The binder covered a patch of helices, strands and loops on a Verrucomicrobiota protein containing a gamma-butyrobetaine hydroxylase-like N-terminal domain. This surface mixed aromatic and aliphatic side chains with charged groups and exposed backbone. All structures and binding effects described here were computed and would need experimental confirmation.

Target sequence: MQPSNIQVIGEELAIKWDDGGESFVRLAKLRKACPCAGCKGETDVMGNVYKGPERPYSPSSFQVHSLEFVGGYAVKPVWEDGHSTGLFAFDYLRAVADSPGDE

Starting nanobody sequence: QVQLQESGGGLVQPGGSLRLSCAASGSTSSILLMGWYRQVPGKERELVATIYSNGYAAFADSARGRFTISRGNAKNTVYLQMNNLKPEDTAVYYCWSVFEDDESEPTWGQGTQVTVSS

Residues were numbered sequentially along each chain, without an antibody scheme. Every substitution was in the binder, and each mutant was compared with its parent, the best design up to that point.

With E103L in CDR3, the mutant was predicted to bind less well than the parent. The glutamate had formed a salt bridge with target K76, packed against target L87 and hydrogen-bonded through its backbone to target Y73. Leucine cannot pair with lysine, a likely reason for the decline, although the mutant could not be placed reliably.

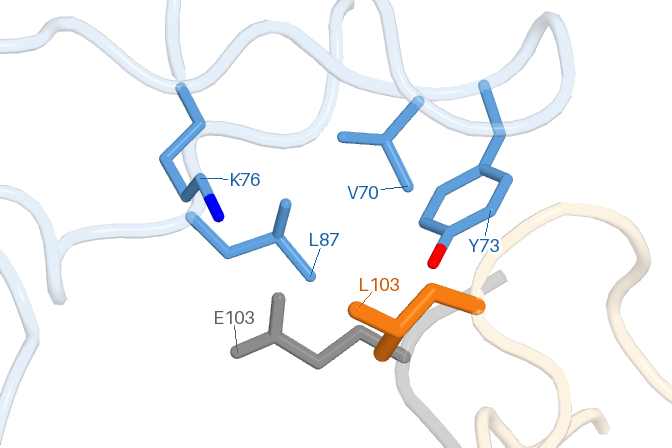
E103L beside target Y73, K76 and L87, with the old side chain in gray, the new one in orange and target residues in blue. In every panel, a dashed line is a polar contact in that particular model; only those that persist from model to model count as bonds in the text.

Following S30I+E103L, the binder was expected to hold the target less tightly. S30, in CDR1, had made no lasting contact, and isoleucine there did not compensate for replacing the glutamate. The binding geometry was again uncertain.

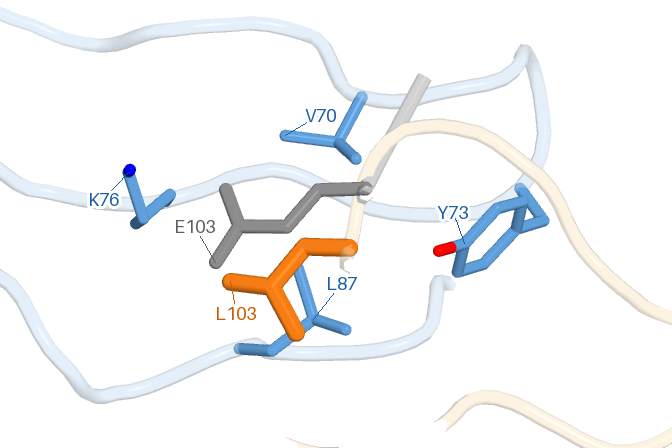
E103L with target V70, Y73, K76 and L87.

When P106L was tried in CDR3, modelled binding rose. Proline had rested on target Y73, whereas leucine reached both Y73 and G71, suggesting that its longer side chain covered this surface more fully. Binder L33 and T50 also gained packing on target Y73 and A89, respectively, while binder D61 came near the like-charged target D19. This mutant became the parent.

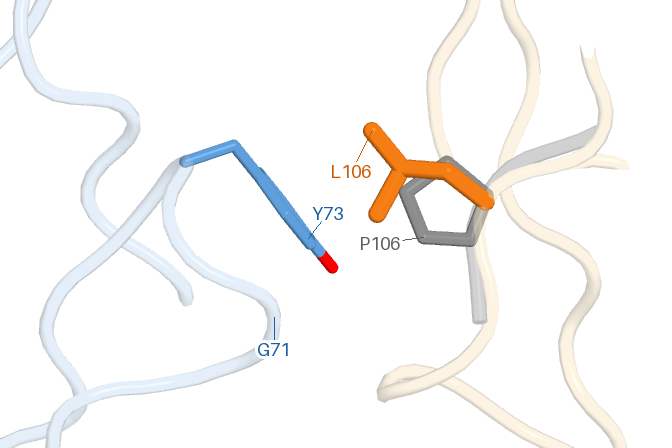
P106L with target G71 and Y73.

Predicted affinity after Y52R+A58L, both in CDR2, was greatly reduced. Y52 had packed on target P35, L87 and Y92 and hydrogen-bonded to the backbone of L87 and A89, while A58 had lain against target D91 and Y92. Arginine plausibly suited the largely nonpolar site poorly, but no dependable complex emerged and the two effects could not be separated.

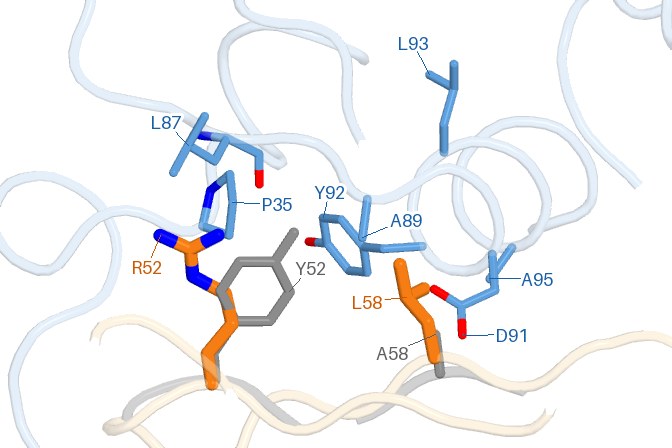
Y52R+A58L laid onto the parent's pose, with target P35, L87, A89, D91 and Y92.

L106G left the parent by far the better predicted binder. The mutant's orientation was unresolved, but glycine has no side chain to cover target G71 and Y73. It may also have made CDR3 more flexible.

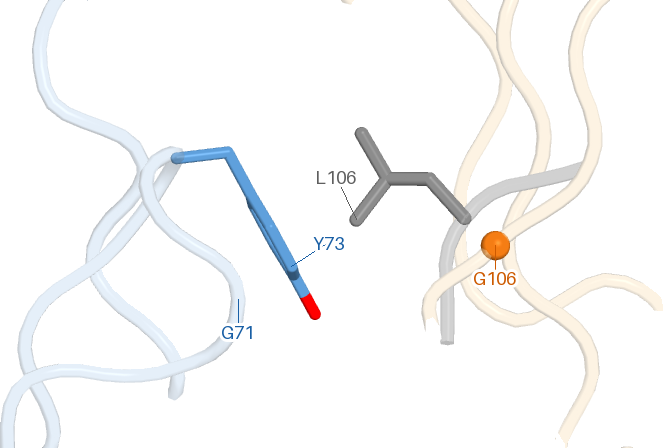
L106G laid onto the parent's pose, with target G71 and Y73.

Following Y52S+F59Q in CDR2, the binder was predicted to bind much less tightly and had no well-defined placement. F59 had only grazed target D91. Loss of the Y52 ring was the likelier cause, since serine keeps a hydroxyl but is too short to span target P35, L87 and Y92.

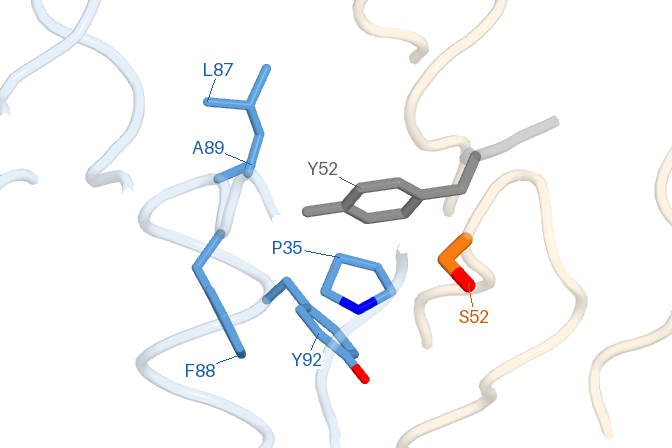
Y52S with target P35, L87, F88, A89 and Y92.

With G55A in CDR2, modelled binding held about steady. Glycine had made no persistent contact, and alanine merely brushed target T43, apparently adding little. The parent was kept.

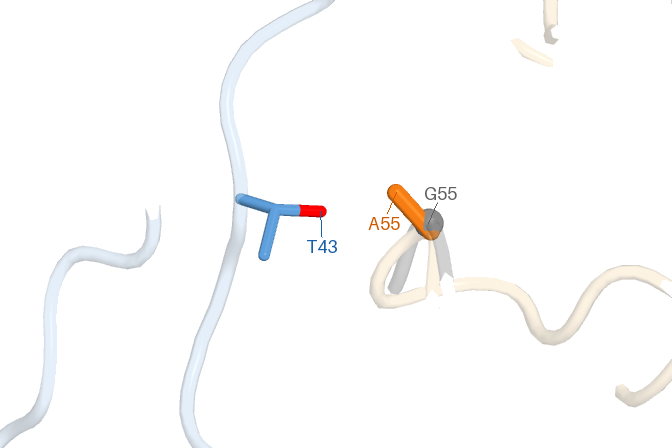
G55A with target T43.

Computed affinity after L32I+L33Y in CDR1 was sharply reduced. L32 had lightly touched target L87, and L33 had packed on target Y73. A tyrosine at 33 may have been too bulky, but without a trustworthy structure neither substitution could be singled out.

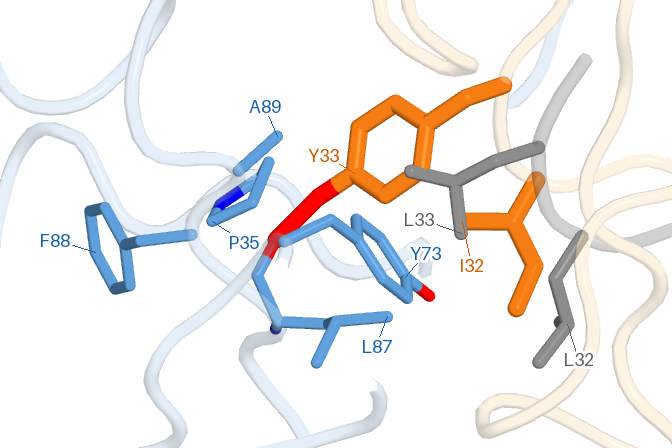
L32I+L33Y with target P35, Y73, L87, F88 and A89.

The L32M+A58F mutant roughly matched the parent as a predicted binder. M32 still only skimmed target L87, while F58 kept the packing on target D91 and Y92 and extended it to A95. Binder Y37 and N54 gained hydrogen bonds to target D91 and the C36 backbone, and binder L33 shifted from target Y73 to L87. However, binder T50 lost its packing on target A89 and its backbone hydrogen bond to D91. Gains and losses seemed to cancel, and the parent was retained.

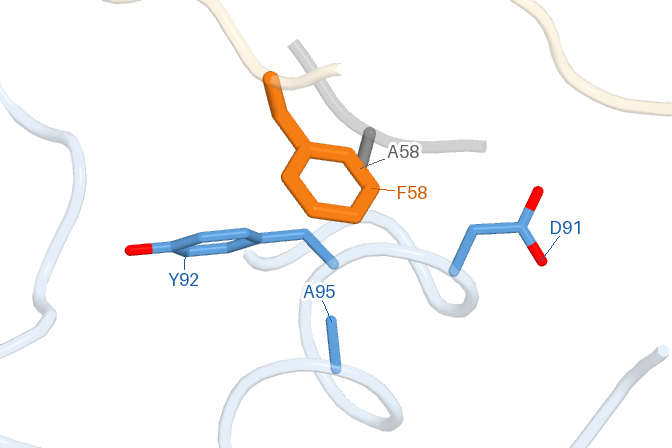
A58F with target D91, Y92 and A95.

Following Y52Q, the binder was expected to bind far less tightly, and its position on the target was uncertain. This single substitution isolated the importance of Y52. Glutamine can form hydrogen bonds but, like arginine and serine, lacks an aromatic ring, so packing against target P35, L87 and Y92 was probably essential.

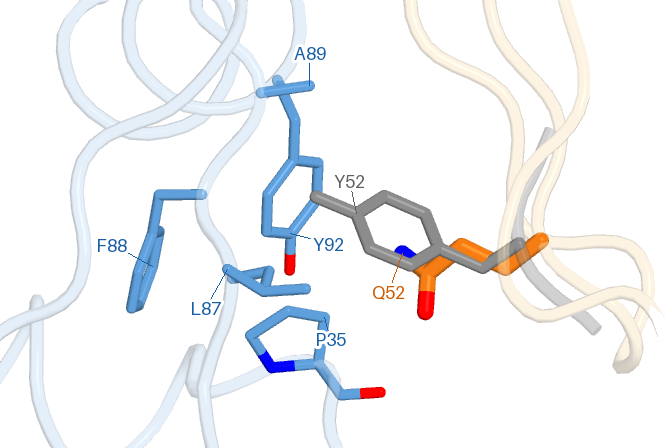
Y52Q laid onto the parent's pose, with target P35, L87, F88, A89 and Y92.

When Y56N+W96M was tried, modelled binding rose. In CDR2, Y56 had packed on target P35 and K40, whereas asparagine made only glancing contact with K40 and Y92. In CDR3, methionine gave up the packing of W96 on target Y73. Nearby, binder S53 gained a backbone-to-backbone hydrogen bond with target T43, and binder N54 packed on K40 while losing its bond to the P35 backbone. Smaller side chains may have let CDR2 settle differently, although the contacts did not clearly explain the gain. Both substitutions were carried forward.

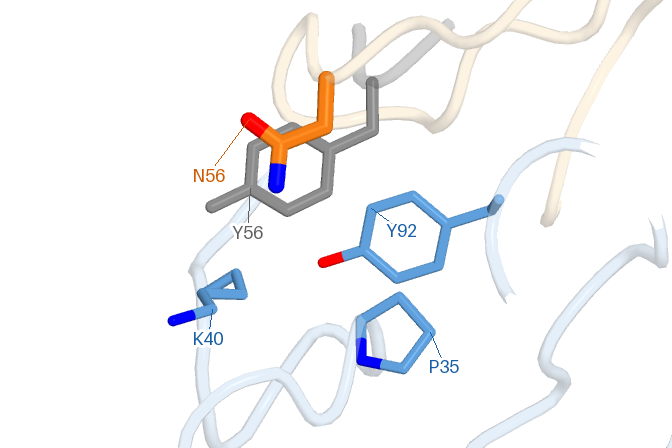
Y56N with target P35, K40 and Y92.

G55A+N56Y left the parent the better predicted binder. A55 again brushed target T43, and the restored tyrosine packed on target Y92. Binder N54 recovered its bond to the target P35 backbone, but the S53 bond to T43 and the N54 packing on K40 disappeared, as did the approach of binder D61 to target D19. Because G55A had been neutral in an earlier parent, the tyrosine was the likelier cause.

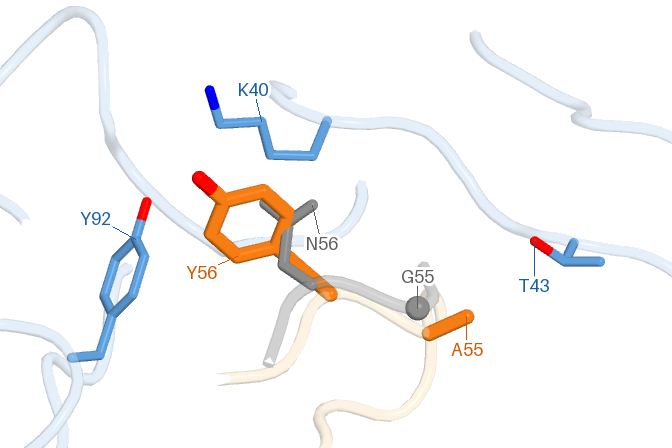
G55A+N56Y with target K40, T43 and Y92.

Following L33I+F59K, the binder was predicted to bind more tightly. Residue 33 moved from target Y73 to L87, an aliphatic partner suited to isoleucine, and K59 lost the faint contact of phenylalanine with target D91. Binder framework residue L47 gained packing on target F90 and a backbone-to-backbone hydrogen bond with M1, and binder T50 packed on D91. These gains may have outweighed the loss of the binder S53 bond to target T43 and of N54 packing on K40. Neither substitution could be credited alone, and both entered the parent.

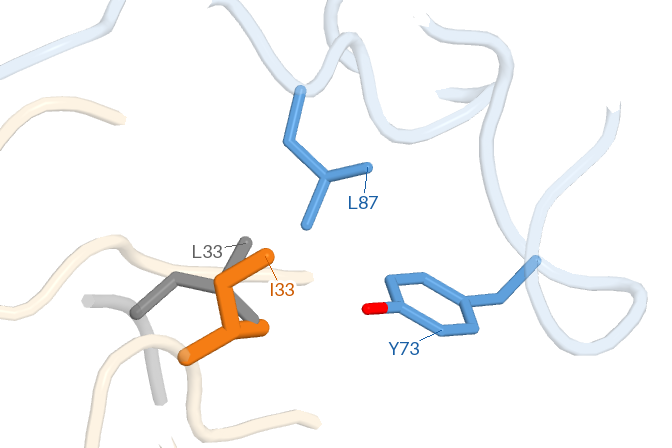
L33I with target Y73 and L87.

With L32Y+M96I, modelled binding stayed about level. Y32 packed on target L87, which leucine had scarcely reached, and residue 96 remained without a stable contact. Binder I33 lost its own packing on L87, and binder L106 lost target G71, so the larger ring appeared to trade contacts without a net gain. The parent was unchanged.

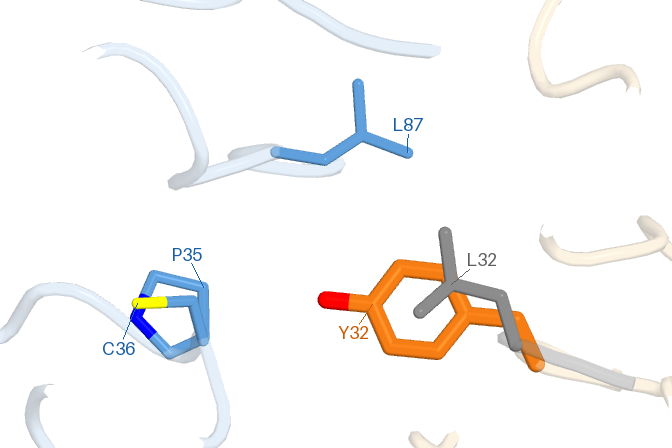
L32Y with target P35, C36 and L87.

Predicted affinity after I33V+L106F was much lower, and no convincing complex was obtained. Valine shortened the side chain that had met target L87, while phenylalanine put a rigid ring where leucine had fitted against target G71 and Y73. Either could have disturbed the fit.

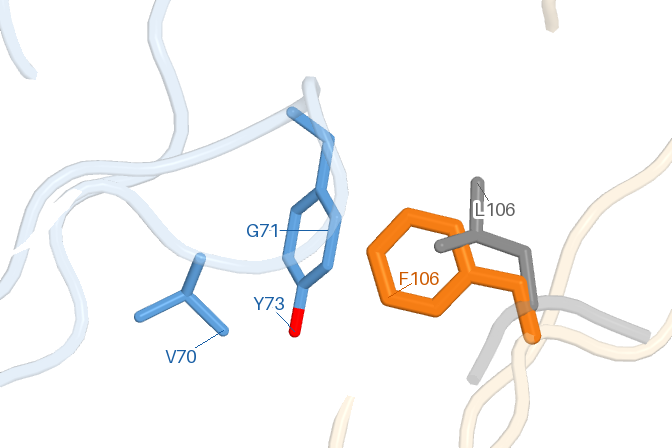
L106F laid onto the parent's pose, with target V70, G71 and Y73.

With T50Y+E103Y, the parent remained by far the better predicted binder. T50, in CDR2, had packed on target A89 and D91 and hydrogen-bonded to D91 through both side chain and backbone. Tyrosine may have crowded that site, and at 103 it removed the charge that paired with target K76. Both explanations remained inferences, as the mutant's binding mode was undetermined.

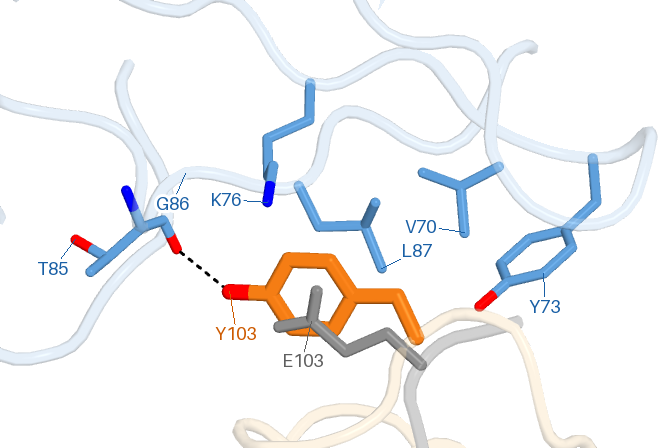
E103Y with target V70, Y73, K76 and L87.

The best design overall carried L33I+Y56N+F59K+W96M+P106L. It was predicted to bind far better than the starting nanobody, with moderate confidence in the interface.

Final sequence: QVQLQESGGGLVQPGGSLRLSCAASGSTSSILIMGWYRQVPGKERELVATIYSNGNAAKADSARGRFTISRGNAKNTVYLQMNNLKPEDTAVYYCMSVFEDDESELTWGQGTQVTVSS

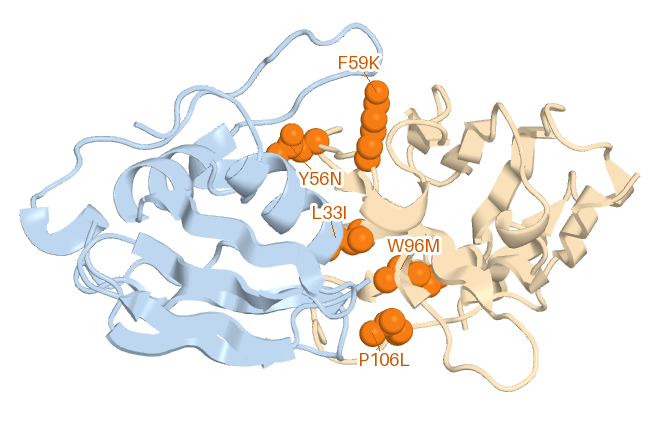
The whole final complex, with the target in pale blue, the binder in pale orange and side chains that differ from the start as orange spheres.

Overall, the predictions favored a binder with tyrosine at 52, packing on target P35, L87 and Y92 and bonding to the adjacent backbone. They also favored glutamate at 103 opposite target K76 and leucine at 106 over target G71 and Y73. The best design supported these with a small hydroxyl side chain, T50, at target D91, and with N54 bonding to the target backbone at P35, G41 and T43. Its nonpolar I33, L47, A58 and V98 met target L87, F90, Y92 and Y73, respectively. Binder D61 remained near the like-charged target D98, an untested possible liability.

The predictions disfavored nonaromatic residues at 52, loss of the acid at 103 and glycine at 106. On the weaker evidence of paired substitutions, they also disfavored aromatic rings at 33, 50, 56 and 106. Added bulk at 32, 55 or 58 brought no predicted gain, so this target appeared to reward closely fitting side chains more than larger ones.